# Substitutions in a minibinder against fibroblast growth factor 7

The target was fibroblast growth factor 7 isoform X2 from Galeoidea.

Target sequence: MDFFHPQLVFNKKKTGSVSFACNDMTPDQLAGSVNCSSSPERHTRSYDYMEGGDVRIRKLFCRTQFYLRIDKKGKIKGTDNPSCNYCILEIRTVSVGVVAIRGVESDYFLAMNKSGKLYSKRNCNEDCNFRELIEENNYNTYSSAKWTHNGQKMFVALNQKGMTIRGKRTKKESKSSHFLPMAVS

Starting binder sequence: QPLEDRPLTPEDQARFERLRGRPFSEQMRGFFEHEDEAVEQGYSSREAFEIAMRLLKALADAARAAAQ

A model of the two together, with the target as the first chain:
Amino acid sequence: MDFFHPQLVFNKKKTGSVSFACNDMTPDQLAGSVNCSSSPERHTRSYDYMEGGDVRIRKLFCRTQFYLRIDKKGKIKGTDNPSCNYCILEIRTVSVGVVAIRGVESDYFLAMNKSGKLYSKRNCNEDCNFRELIEENNYNTYSSAKWTHNGQKMFVALNQKGMTIRGKRTKKESKSSHFLPMAVS
Amino acid sequence: QPLEDRPLTPEDQARFERLRGRPFSEQMRGFFEHEDEAVEQGYSSREAFEIAMRLLKALADAARAAAQ
């Protein structure tokens, strides 16, 4: 990325080649990180979650002018405070075009259930998988990789009051579903 | 001709001067307003984003230069 606003990361590529600035490292460092994990026994938890995949640390700024926030109680909402540490998110690639989103401070993963309700979990399952797309208007959308409603995608969205919207009521075209990933600084 | 290569209009230059040095939250509000105005003028949503982002990049460049 040749240039970014100090607080913005521009999505110039649709491939996930990027989180290189955020992580990266030699295999030895990745092994050290795994050793610090409390689950080195490798229970195959049968999640799509990939440790050591591409990872980005970002704030997600909704077009409704709220940062997506996951607090220590696992509550998901928006905030207009750019300095809130609960807005610092780890966005980790699970598979091509699919990410898991974790609050770095809260250690909760964002999840969406079959009814389209956003909630949070300590350990990933398929409800934590989101399709990350750069739409034609250059905003990112995040939709459940597992669940649809009447054949329609259900999106992560924040309304004009910074509250989550049930996925069954979301639209790809709505400003409430449009996010800019921003650098943490 | 690509939108990113066009000179800033006098209106965009005035917007830049109003927002230069202001807090990032004000600059982002300006970005969304600029985008909405471009849609009202008949630009596609993609073009409107590019128009508003050009100005936001100029503001970021100015902020970085002032910090040095």

All structures and outcomes were computed, not measured, with each effect resting on how a structure prediction model scored the interface.

## Contacts around target Asn138 and Tyr139

Variant 1 changed binder arginine 46 to aspartate in helix 3, and computed binding was essentially unchanged. Arg46 had only grazed target Glu136 and Asn137. In a shifted pose, Asp46 hydrogen-bonded to target Asn138 and binder Phe32 gained packing against target Leu180. These contacts brought no evident benefit, and the starting design remained the running best.

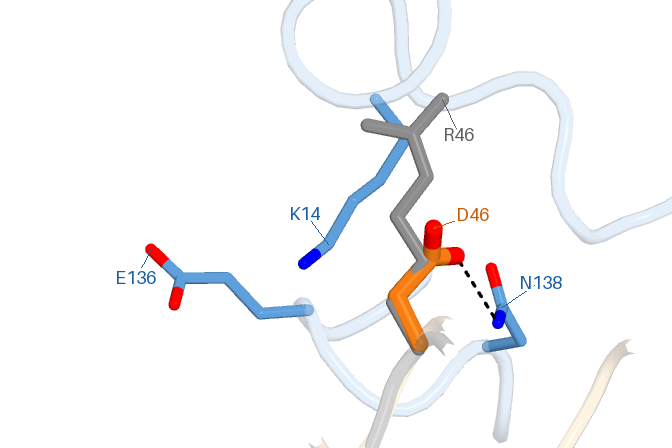
Arginine 46 to aspartate near target Glu136 and Asn138, with the old binder laid onto the new pose, the old side chain gray, the new one orange and target residues blue. In every panel, a dashed line is a polar contact in that particular model; some don't hold up in repeat predictions, and the text doesn't count them.

Variant 2 changed binder glutamate 35 to methionine in helix 2 and lysine 57 to leucine in helix 3. It was far inferior by the score. Glu35 had formed a salt bridge with target Arg63 and a hydrogen bond with target Tyr139, while Lys57 had rested on target Phe10. The variant could not be placed reliably, plausibly because methionine cannot replace a carboxylate's polar contacts, although neither substitution was isolated.

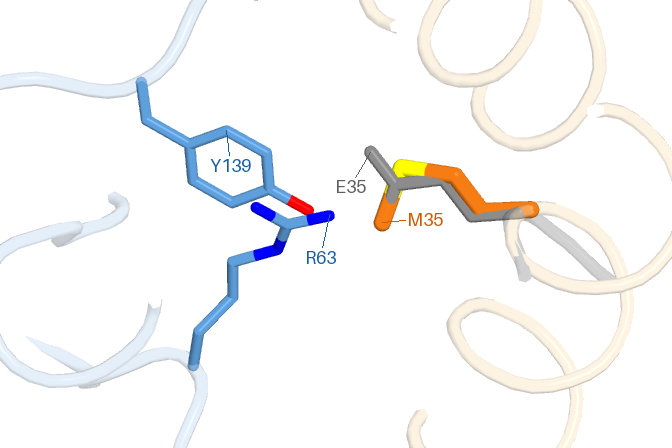
Glutamate 35 to methionine, overlaid on the earlier pose beside target Arg63 and Tyr139.

Variant 3 changed binder phenylalanine 32 to arginine and glutamate 35 to tyrosine in helix 2, and glutamate 50 to alanine and alanine 60 to glutamate in helix 3. Computed binding went down sharply. Phe32 had nestled among target Phe61, Arg63, Gln65 and Tyr139; Glu50 had skimmed target Asn138, and Ala60 had met target His5. No dependable pose emerged. Placing a positive charge beside target Arg63 while removing its acidic partner may have contributed.

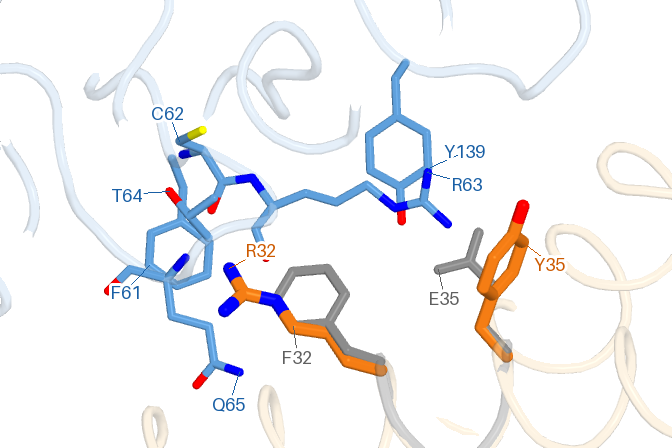
Phenylalanine 32 to arginine and glutamate 35 to tyrosine, overlaid on the earlier pose near target Phe61, Arg63 and Tyr139.

## Packing along binder helices 2 and 3

Variant 4, binder phenylalanine 24 to lysine in helix 2, was predicted to diminish binding greatly. The ring had packed against target Leu8 and Met182, and without it the binder's placement was uncertain. In this sequence background, the pose apparently depended on that nonpolar contact.

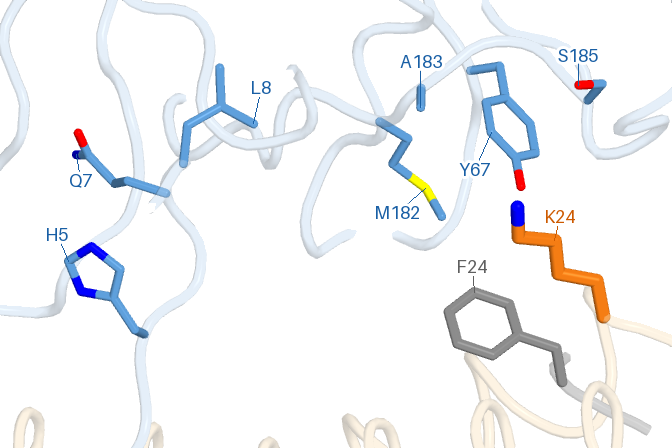
Phenylalanine 24 to lysine, with target Leu8, Tyr67 and Met182.

Variant 5 changed binder methionine 28 to tyrosine, phenylalanine 32 to tryptophan and aspartate 36 to serine in helix 2, plus leucine 56 to valine in helix 3. By the score it was far inferior. Met28 and Phe32 had both contacted target Phe61, Asp36 had paired with target Lys175, and Leu56 had lain against target His5 and Leu8. Crowding by the larger rings or loss of the salt bridge could have been responsible, but no reliable structure distinguished them.

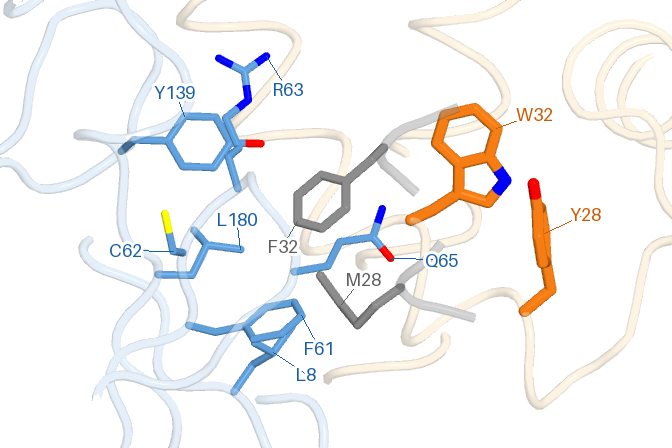
Phenylalanine 32 to tryptophan and methionine 28 to tyrosine, overlaid on the earlier pose near target Phe61, Arg63 and Tyr139.

In variant 6, binder phenylalanine 24 to histidine, computed binding went down steeply and the pose was unresolved. Histidine is aromatic but smaller and more polar than phenylalanine, so it probably made a poor replacement against target Leu8 and Met182.

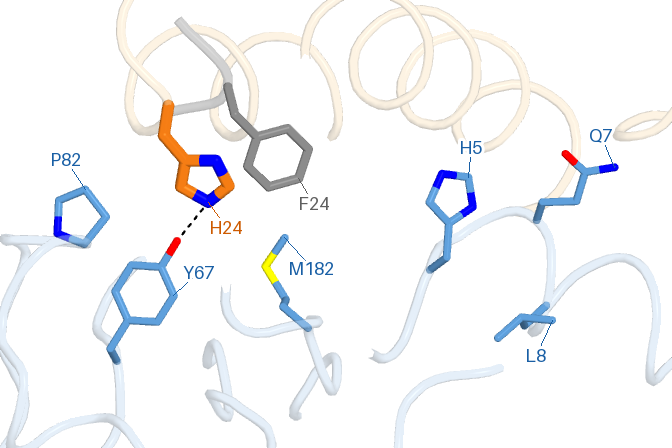
Phenylalanine 24 to histidine, with target Leu8, Pro82 and Met182.

Variant 7 changed binder phenylalanine 31 to proline in helix 2, with glutamate 50 to tyrosine, aspartate 61 to methionine and arginine 64 to tryptophan in helix 3. The set was predicted to diminish binding severely. Phe31 had lightly touched target Tyr139 and Leu180, and both Asp61 and Arg64 had leaned on target Phe3. Proline may have disrupted helix 2, although no trustworthy pose was available to show this.

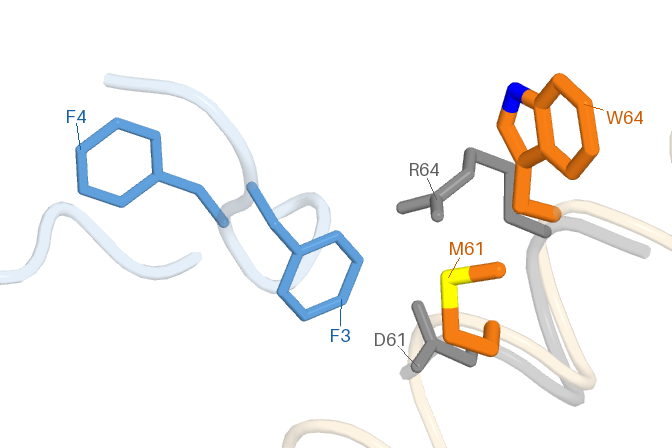
Arginine 64 to tryptophan and aspartate 61 to methionine, overlaid on the earlier pose beside target Phe3 and Phe4.

Variant 8, combining binder glutamate 35 to isoleucine with lysine 57 to phenylalanine, was far inferior by the score. An aromatic ring might have suited target Phe10, but the complex was not modelled with confidence. As in variant 2, losing the polar links to target Arg63 and Tyr139 was a plausible cause.

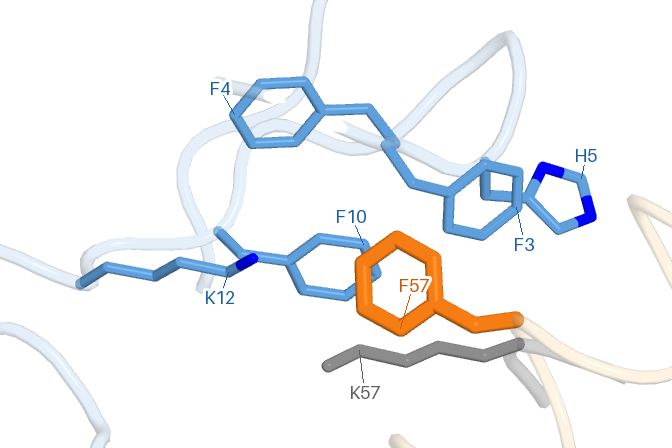
Lysine 57 to phenylalanine, overlaid on the earlier pose near target Phe3, Phe4 and Phe10.

Variant 9 changed binder phenylalanine 24 to tryptophan, phenylalanine 31 to alanine, phenylalanine 49 to methionine and lysine 57 to glutamine. Computed binding went far down, leaving no clear pose. Phe49, in helix 3, had packed against target Asn138, Tyr139 and Leu180. Reshaping three aromatic side chains at once probably spoiled the fit, though their separate effects were unknown.

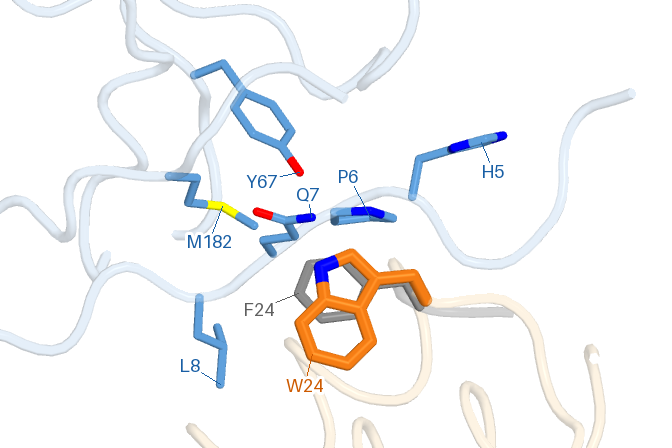
Phenylalanine 24 to tryptophan, with target Leu8, Tyr67 and Met182.

Variant 10 paired binder phenylalanine 31 to lysine with lysine 57 to arginine and was predicted to diminish binding greatly. Position 57 kept its charge, whereas position 31 acquired one where a ring had bordered target Tyr139 and Leu180. That largely nonpolar setting may have disfavored lysine, but the resulting pose was too uncertain to tell.

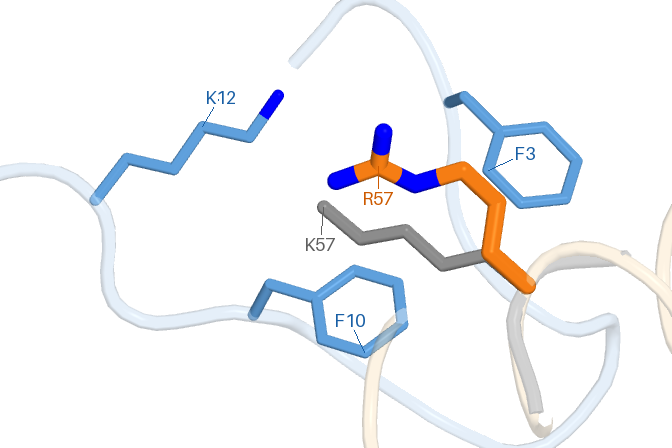
Lysine 57 to arginine, overlaid on the earlier pose near target Phe3, Phe10 and Lys12.

## The surface around target Phe61 and Gln65

Variant 11, binder phenylalanine 32 to tyrosine, was far inferior by the score. One added hydroxyl was enough to prevent confident placement, suggesting that the site among target Phe61, Arg63, Gln65 and Tyr139 tolerated little extra length or polarity.

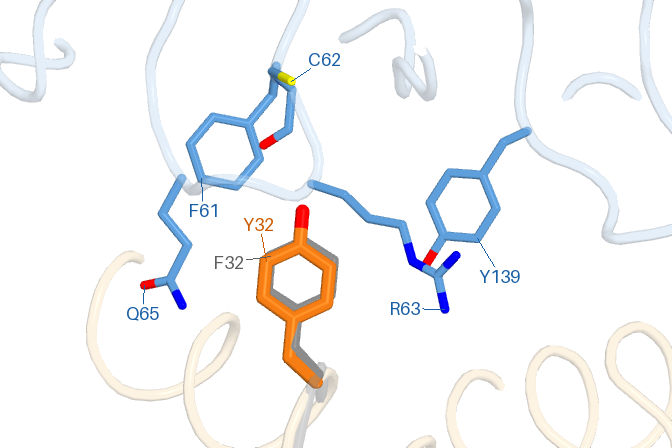
Phenylalanine 32 to tyrosine, overlaid on the earlier pose among target Phe61, Arg63, Gln65 and Tyr139.

Variant 12 changed binder phenylalanine 24 to aspartate, methionine 28 to phenylalanine, glutamate 35 to threonine and arginine 64 to isoleucine. Computed binding went down sharply, and no reliable complex emerged. The substitutions removed the ring against target Leu8 and Met182 and the charge paired with target Arg63, and altered side chains facing target Phe61 and Phe3. Any of these could have mattered.

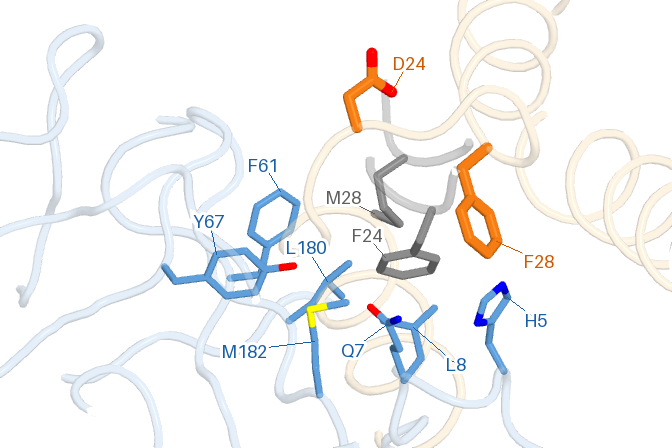
Phenylalanine 24 to aspartate and methionine 28 to phenylalanine, overlaid on the earlier pose near target Leu8, Phe61 and Met182.

Variant 13, binder arginine 29 to alanine in helix 2, was superior by the score and replaced the starting design as the running best. Both side chains only brushed target Gln65, so direct contacts did not explain the gain. The pose shifted, and removing a long, charged side chain may have let the helix settle differently.

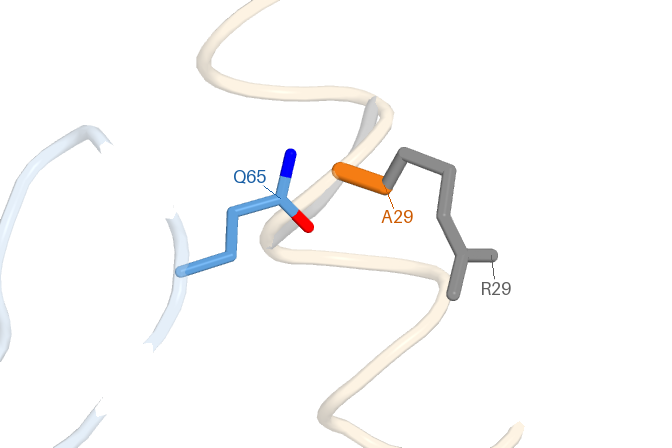
Arginine 29 to alanine beside target Gln65, with the old binder laid onto the new pose.

## The center and margins of the interface

Variant 14 changed binder arginine 46 to aspartate and lysine 57 to glutamine. The pair was predicted to boost binding and was carried forward with Ala29. As the pose moved, Asp46 replaced glancing contacts along target Glu136, Asn137 and Asn138 with a hydrogen bond to Asn138. Lys57 had lacked a steady partner in the running best, and Gln57 only grazed target Phe4. Because Asp46 alone had been neutral in variant 1, the gain may have depended on Gln57 or the Ala29 background.

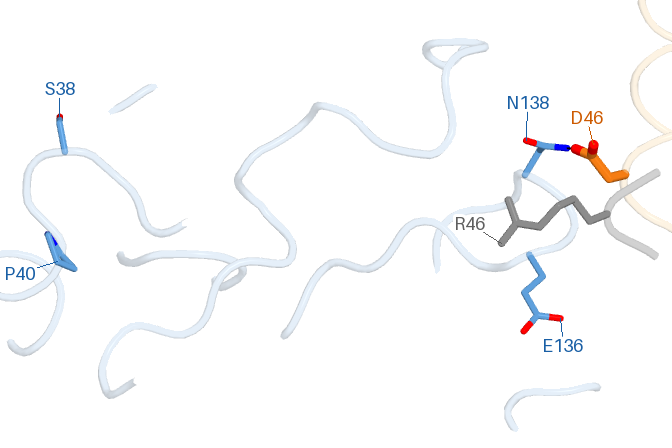
Arginine 46 to aspartate, with target Ser38, Pro40, Glu136 and Asn138.

Variant 15 changed binder phenylalanine 24 to lysine, phenylalanine 32 to leucine, glutamate 50 to glutamine and alanine 60 to serine. Computed binding went up, and all four substitutions entered the running best. Lys24 lay against target Pro82, whereas Phe24 had met target Met182. Leu32 retained target Phe61, Arg63 and Gln65 but lost Tyr139. Gln50 newly skimmed target Asn138, and Ser60 gave up faint contacts with target His5 and Pro6.

In the shifted pose, binder Phe31 and Met53 both gained packing against target Leu180, perhaps helped by the smaller leucine, although no substitution could be credited individually. Lys24 had been strongly unfavorable in variant 4, so its effect evidently depended on the surrounding sequence.

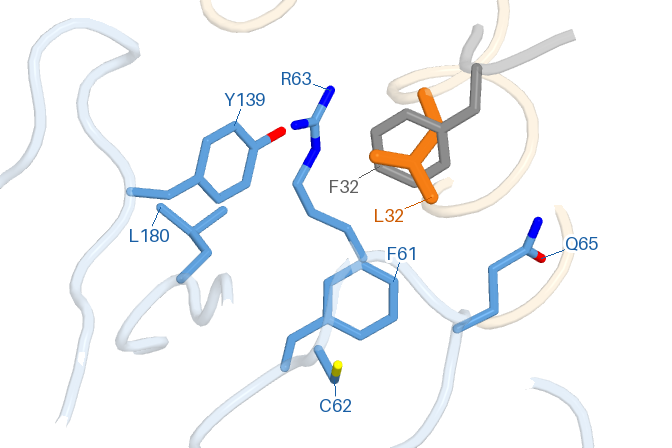
Phenylalanine 32 to leucine, with target Phe61, Arg63, Gln65, Tyr139 and Leu180.

Variant 16 changed binder proline 2 to serine in a loop and methionine 53 to alanine in helix 3. By the score it was inferior to the running best. Position 2 had no steady target contact before or after. The pose moved and Ala53 did not reach target Leu180, making lost hydrophobic packing the likelier cause.

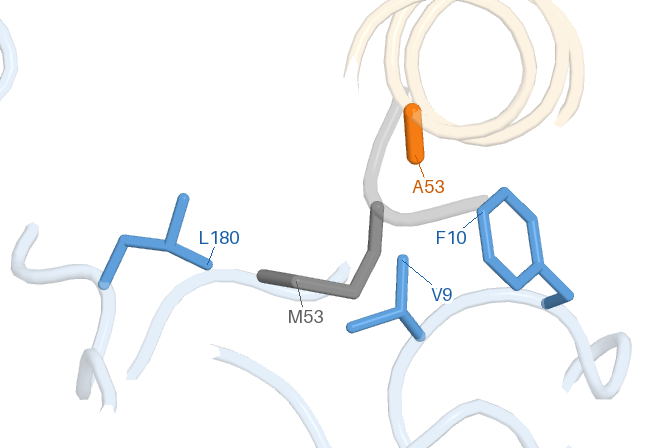
Methionine 53 to alanine, with target Val9, Phe10 and Leu180.

Variant 17 changed binder glutamate 4 to alanine in a loop, alanine 29 to arginine, glutamate 35 to glutamine and aspartate 46 to arginine. Together they were predicted to diminish binding greatly. In an altered pose, Gln35 kept the hydrogen bond and packing with target Tyr139 but lost the salt bridge to target Arg63. Arg46 lost the hydrogen bond to target Asn138, Arg29 packed against target Gln65, and position 4 still lacked a steady partner. The result was consistent with a need for negative charge at position 35, but two retained substitutions had also been reversed.

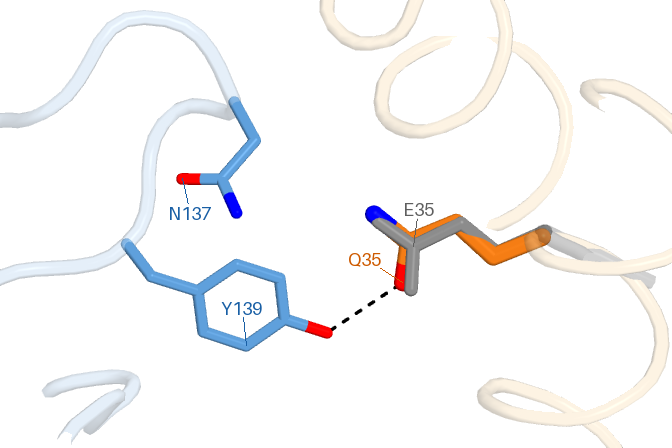
Glutamate 35 to glutamine near target Asn137 and Tyr139, with the old binder laid onto the new pose.

Variant 18, binder arginine 54 to glutamine with leucine 56 to phenylalanine in helix 3, was far inferior by the score. Position 54 made no steady target contact in either form, and Phe56 lost leucine's slight touch on target Met182. The pose shifted and binder Met53 no longer packed against target Leu180, suggesting an indirect effect on how the helix sat.

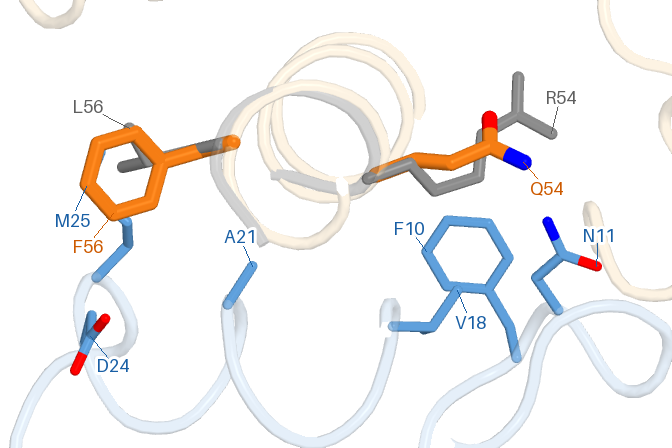
Leucine 56 to phenylalanine and arginine 54 to glutamine, with target Phe10, Val18, Asp24 and Met25.

## The interface as a whole

Variant 15 was the overall best, far superior to the start by the score and with a confidently predicted interface. It carried the substitutions from variants 13, 14 and 15.

Final binder sequence: QPLEDRPLTPEDQARFERLRGRPKSEQMAGFLEHEDEAVEQGYSSDEAFQIAMRLLQALSDAARAAAQ

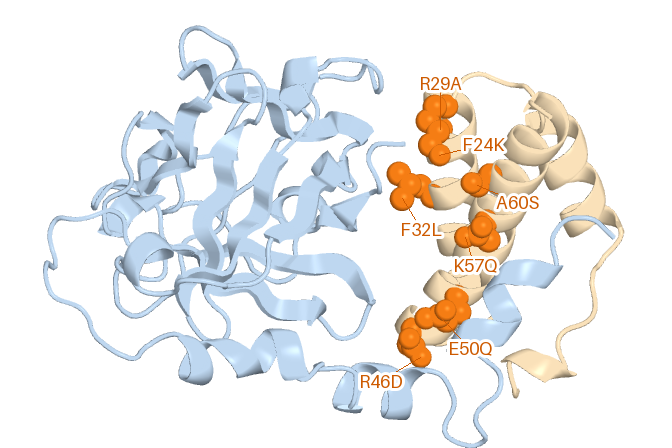
The final complex, with the target pale blue, the binder pale orange and side chains that differ from the start as orange spheres.

The predictions favored a hydrophobic center, with binder Met28 against target Phe61 and Met182, binder Leu32 against target Phe61, Arg63 and Gln65, and binder Phe31, Phe49 and Met53 around target Leu180. Acidic and small polar groups bordered it. Binder Glu35 engaged target Arg63 and Tyr139, binder Asp36 paired with target Lys175, and binder Ser45 and Asp46 met target Asn137 and Asn138, respectively. Most of these roles were inferred from contacts and combined substitutions.

On the binder, the predictions also favored alanine over arginine at position 29 and a nonpolar side chain no larger than phenylalanine at 32. Position 24 preferred phenylalanine in the starting design and accepted lysine only alongside other changes. The predictions disfavored variants that removed the charge at 35, replaced the ring at 31, shortened Met53 or enlarged Leu56.